The target was a MoaD/ThiS family protein from Chitinophagaceae, possibly a single domain of it. Its site comprised a helical face running from D31 to T46, together with neighboring loop and strand residues between T47 and K61.

Target sequence: MTDTLTIRCFGQLTELLGGDKLVMPIVSDSDELLRSLINKYPFLLTTKFIVSIDRKVIRTKTQLTSESEIAIMPPFSGG

Starting binder, a 67-residue minibinder: MSFFERIKKLLKQILQNPELLDKYDVDIIEDNYERYLGRKIESPEERKEIKKLIKEAKKKKAKRRKQ

This is the structural model for those sequences.
């Protein structure tokens, strides 16, 4: 059994990321999570997005566990 | 391919492709890079190169908008 994270994708990000769910190897914190996402999906740099962990939008480095509920989504609709 | 090589490849592709340059907002790329990635760079040379590519992309896009 391998340790992984599941990331829920919402809005236009589902098209950019190829689905509504991503599975990635577990990382210790949100900074490493973002690094891993951008490394795998460099085009993510081209769009505005926010990350939530356990239903809270993160603004600072946040610790992660295998039980963390992670979502990535656009910051707003329309614009 | 390393983390920074992937970022450089993306920026170079944008610079070489007017369709990508029009499609993507380089200001967003810069903001994401500085916010999420820039403080993790331990190589001054890689940071300098990425910043140079971002600056070139902004300059090229500004020229296209004037047309």
């Amino acid at each position: 059994m391998t340790d992984t994270l599941t990331i829920r994708c919402f809005g236009q990000l589902t098209e950019l990321l190829g689905g509504d769910k991503l599975v990635m190897p577990i990382v210790s914190d949100s900074d490493e999570l973002l690094r891993s996402l951008i490394n795998k999906y460099p085009f993510l740099l081209t769009t505005k997005f926010i990350v939530s962990i356990d239903r809270k939008v993160i603004r600072t480095k946040t610790q992660l566990t295998s039980e963390s509920e992670i979502a990535i989504m656009p910051p707003f609709s329309g614009g | 391919m390393s983390f920074f090589e992937r970022i450089k490849k993306l920026l170079k592709q944008i610079l070489q492709n007017p369709e990508l340059l029009d499609k993507y907002d380089v200001d967003i790329i810069e903001d994401n890079y500085e916010r999420y990635l820039g403080r993790k760079i331990e190589s001054p040379e890689e940071r300098k190169e990425i910043k140079k590519l971002i600056k070139e992309a902004k300059k090229k896009k500004a020229k296209r908008r004037k047309q």

The binder approached with its first and third helices and an intervening loop. All structures were models, and all effects on binding were computed from them rather than measured. Each design was compared with the reference, the best design up to that point, and every change was made in the binder.

## Design 1

Binding-wise, I28E/I29M/L37I was predicted to be impaired. In the reference, I28 lay against target T47 and K48, I29 against target L45 and T46, and L37 had no persistent contact. The variant could not be docked reliably, so disrupted packing by the isoleucines was only a possible cause.

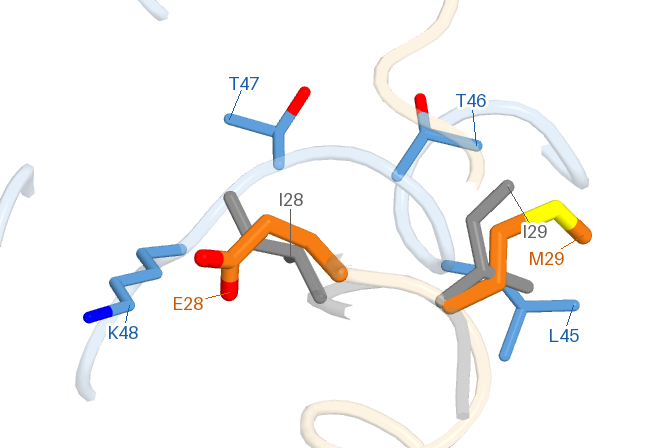
I28E and I29M near target L45, T46, T47 and K48, with old side chains in gray, new ones in orange and target residues in blue. In every panel, a dashed line is a polar contact in that particular model; the discussion ignores those that don't recur across predictions.

## Design 2

F3Q/I29W/K40H was a predicted downgrade to binding. F3 had covered target R35, I38 and N39, while K40 had rested on target R35. The new binding mode was uncertain, but a polar residue beside target I38 or a bulky indole beside target L45 and T46 may have fitted poorly.

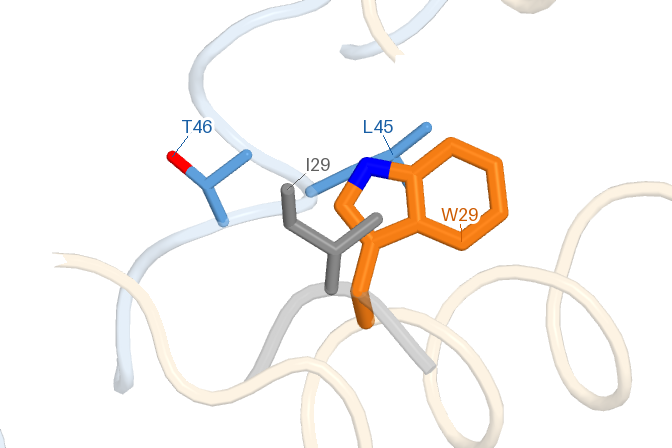
I29W beside target L45 and T46.

## Design 3

S2N/F3W/Y36E was expected to render the binder less potent than the reference. S2 had only grazed target N39, whereas F3 and Y36 had supplied aromatic packing, the latter on target L34. No dependable complex emerged; placing a charge against that leucine was one plausible liability.

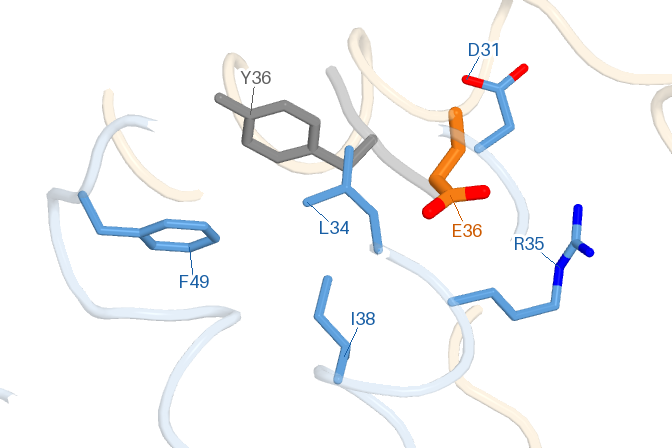
Y36E among target D31, L34, R35, I38 and F49.

## Design 4

For Y24F/Y36F, predicted binding was steady, and the reference was kept. F24 preserved the contact with target T46, and F36 retained target L34 and added I38, although binder I29 lost target L45. Neither hydroxyl appeared necessary in this pose.

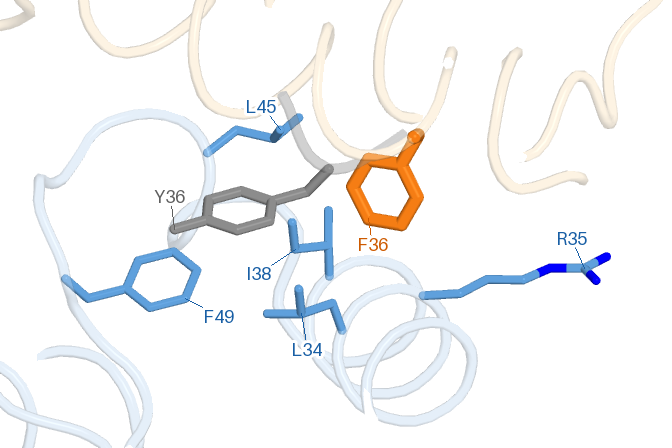
Y36F among target L34, R35, I38, L45 and F49.

## Design 5

The I7L/L10A/Y24K variant was impaired in modelled binding. I7 and L10 had both contacted target L45, and L10 and Y24 had covered target T46. Alanine and lysine may have thinned this nonpolar cover, though the variant's placement was too uncertain to tell.

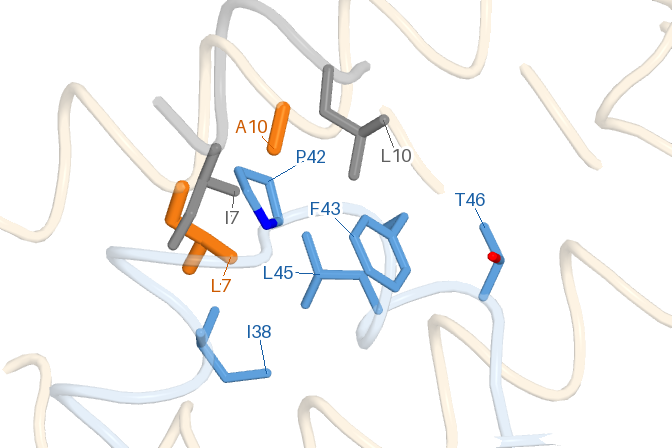
L10A and I7L near target I38, P42, F43, L45 and T46.

## Design 6

F3V/R35M/K40L amounted to a large predicted upgrade and became the reference. The smaller V3 kept only target I38, and M35 brushed target I50 and V57–R59, where arginine had made no lasting contact. L40 extended the lysine's packing on target R35 to D31 and L34, and its backbone hydrogen-bonded to that arginine.

Binder N32 gained target F49, and Y36 gained target I50 and a hydrogen bond to the V51 backbone, while some packing on target P42 and L45 was lost. Removing positive charges near target R35 and R59 may have let the third helix settle closer, but no single change could be credited.

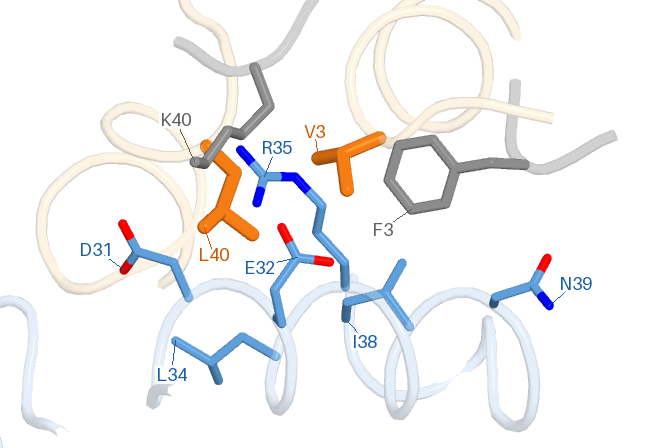
K40L and F3V near target D31, E32, L34, R35, I38 and N39.

## Design 7

L40E/E42K was predicted to make the binder far less potent. E40 formed a salt bridge with target R35 but gave up the leucine's packing on target D31 and L34. K42 lost the glutamate's faint contact with target R35, and binder Y36 lost a hydrogen bond to the target I58 backbone. The new ion pair apparently did not compensate.

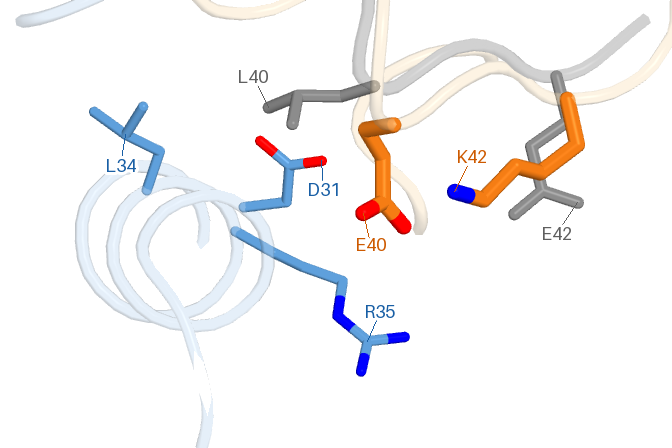
L40E and E42K near target D31, L34 and R35.

## Design 8

For R6V/R39I, computed binding was much lower. V6 traded hydrogen bonds with target N39 for packing on target I38, P42 and L45. Binder R39 had formed a salt bridge with target D31, bonded to the R59 backbone and lain against T60; isoleucine did none of this. Binder Y36 also lost its bonds to the target backbone, suggesting that nonpolar packing could not replace this polar network.

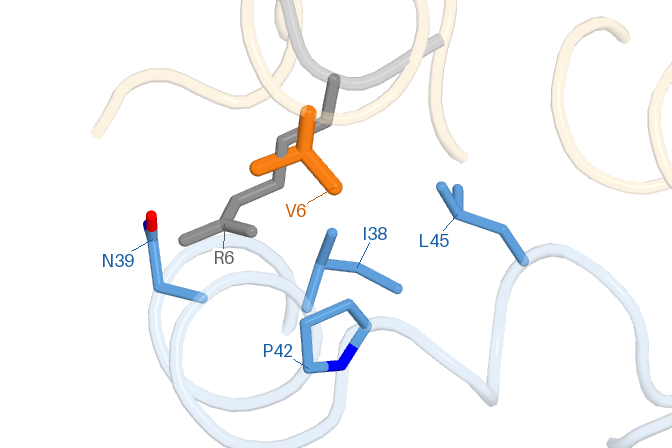
R6V near target I38, N39, P42 and L45.

## Design 9

Predicted binding of Y24L/I28Y/M35E was severely impaired. L24 still met target T46, but Y28 kept only K48 of the target T46–K48 stretch that isoleucine had covered, and E35 merely skimmed target R59. Binder N32 lost its bond to the target L45 backbone and Y36 its packing on target I58, perhaps because the larger residue at 28 displaced the helix.

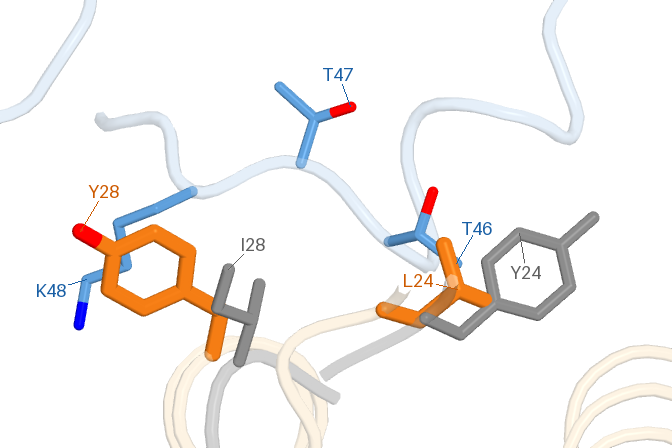
I28Y and Y24L beside target T46, T47 and K48.

## Design 10

Y36F/L40E was a large downgrade in the predictions. F36 contacted target L34 and I38, but lost the tyrosine's packing on target F49, I50 and I58 and its bonds to the V51 and I58 backbone. E40 kept only a salt bridge with target R35. The hydroxyl, dispensable in design 4, may have mattered in the newer pose, although L40E had also accompanied a large drop in design 7.

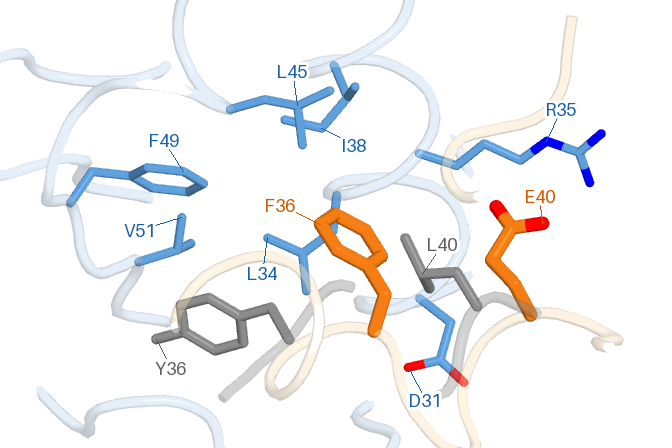
Y36F and L40E near target D31, L34, R35, I38, L45, F49 and V51.

## Design 11

R6Y/L40P was expected to leave the binder far less potent. R6 had hydrogen-bonded to target N39, and L40 had engaged target D31, L34 and R35. The variant had no trustworthy pose. Proline, lacking an amide hydrogen, may have distorted the third helix.

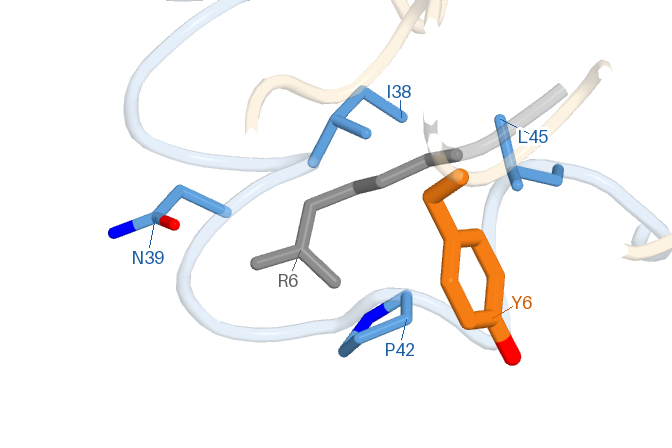
R6Y, with the variant laid onto the earlier design's pose, near target I38, N39, P42 and L45.

## Design 12

For Y24F/I28V/R39Y, modelled binding was lower. F24 still contacted target T46, and V28 still spanned target T46–K48. Y39, however, retained none of the arginine's contacts, and binder Y36 lost its bond to the target I58 backbone, making position 39 the likeliest cause.

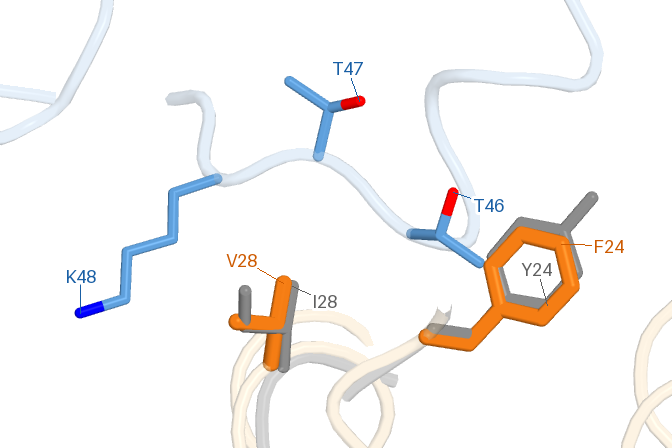
I28V and Y24F beside target T46, T47 and K48.

## Design 13

The V3F/R39Q variant was predicted to be greatly impaired. F3 added target L45 to the valine's contact with target I38. Q39 hydrogen-bonded to target D31 but lost the salt bridge and the contacts with target R59 and T60. Glutamine probably lacked the necessary charge and reach, though the restored phenylalanine may also have contributed.

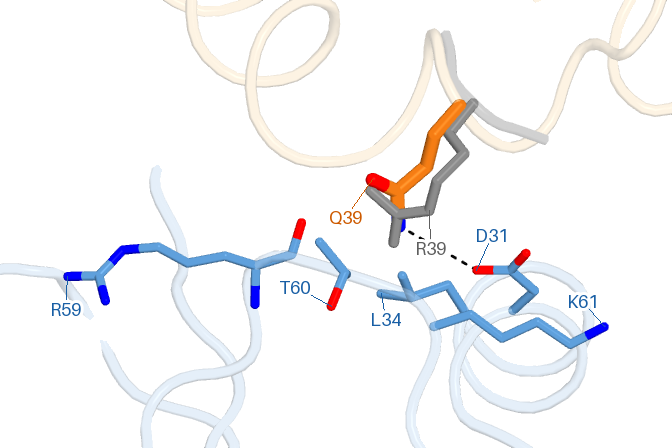
R39Q near target D31, L34, R59, T60 and K61.

## Design 14

Y24S/N32I/R39Q registered as a predicted downgrade. S24 no longer reached target T46, and Q39 again kept only a hydrogen bond to target D31. I32 still lay against target F49 but, having no side-chain amide, lost the asparagine's bonds to the backbone of target L44, L45 and T47. Any of these losses could have contributed.

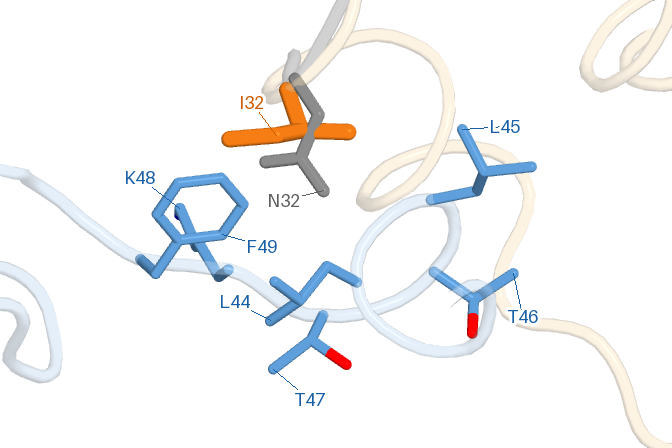
N32I beside target L44 through F49.

## Design 15

R6W/L40Q was computed to render the binder much less potent. W6 left target N39 for P42, F43 and T46, while Q40 hydrogen-bonded to target R35 but abandoned D31 and L34. Binder N32 and Y36 lost target F49 and I50, respectively, consistent with a shift away from the target's strand.

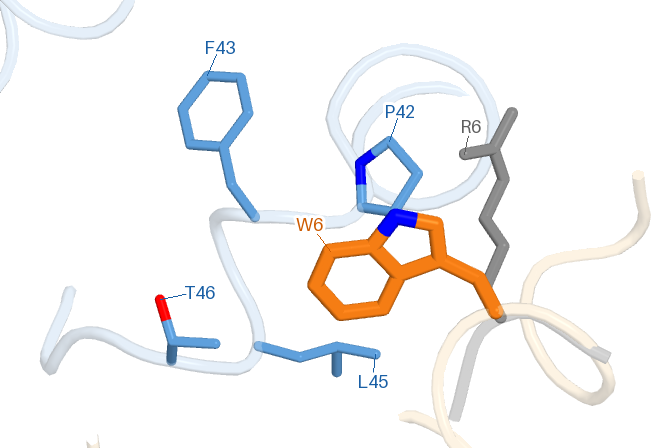
R6W, with the old binder laid onto the new pose, near target P42, F43, L45 and T46.

## Design 16

For I7L/E34Y, predicted binding was higher, and both changes were carried forward. L7 contacted target L45 just as isoleucine had, and neither residue at binder position 34 touched the target consistently. The contacts did not explain the gain.

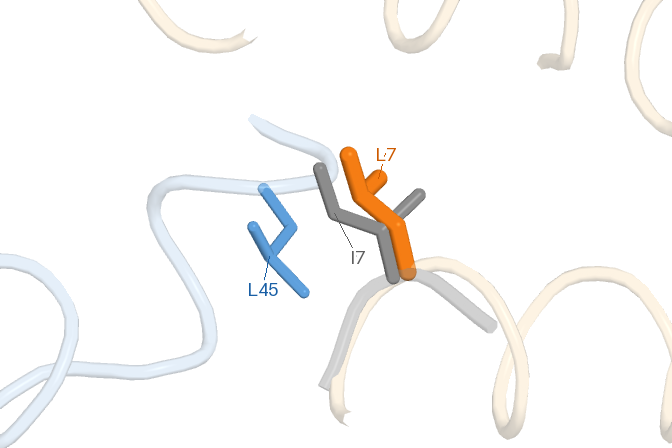
I7L beside target L45.

## Final design and target preferences

Design 16 was the best overall. It carried F3V/I7L/E34Y/R35M/K40L, had a confidently modelled interface and was predicted to bind far better than the start.

Final sequence: MSVFERLKKLLKQILQNPELLDKYDVDIIEDNYYMYLGRLIESPEERKEIKKLIKEAKKKKAKRRKQ

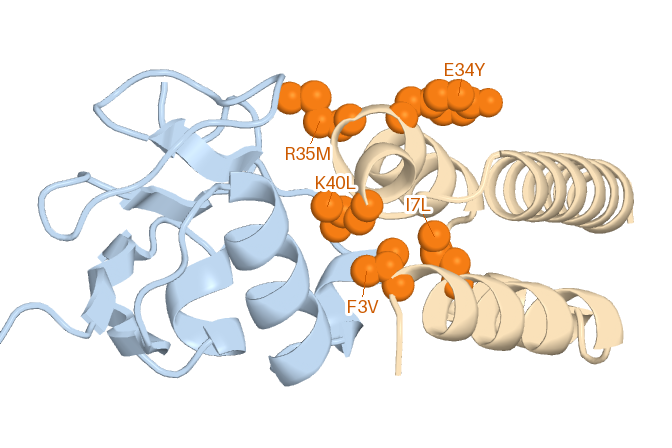
The final complex, with the target in pale blue, the binder in pale orange and side chains that differ from the start as orange spheres.

The predictions favored aliphatic binder residues over the target's helical face: V3 on target I38, L7 and L10 on target L45, L37 on both, and L40 on target D31, L34 and R35. Binder Y24, I28 and I29 covered target T46, with the compact, branched I28 also reaching target T47 and K48.

The favored polar anchors were binder R6 at target N39, N32 at the target L44, L45 and T47 backbone, Y36 at the target V51 and I58 backbone, and R39 at target D31 and R59. Binder E42 added a salt bridge to target R35 in the final model.

Although no change was tested alone, the predictions argued against replacing the binder's R6 or R39, putting a polar residue or proline at position 40, introducing a charge or bulky ring at 28, or removing the hydrogen-bonding groups at 32 and 36 once they had engaged the target backbone.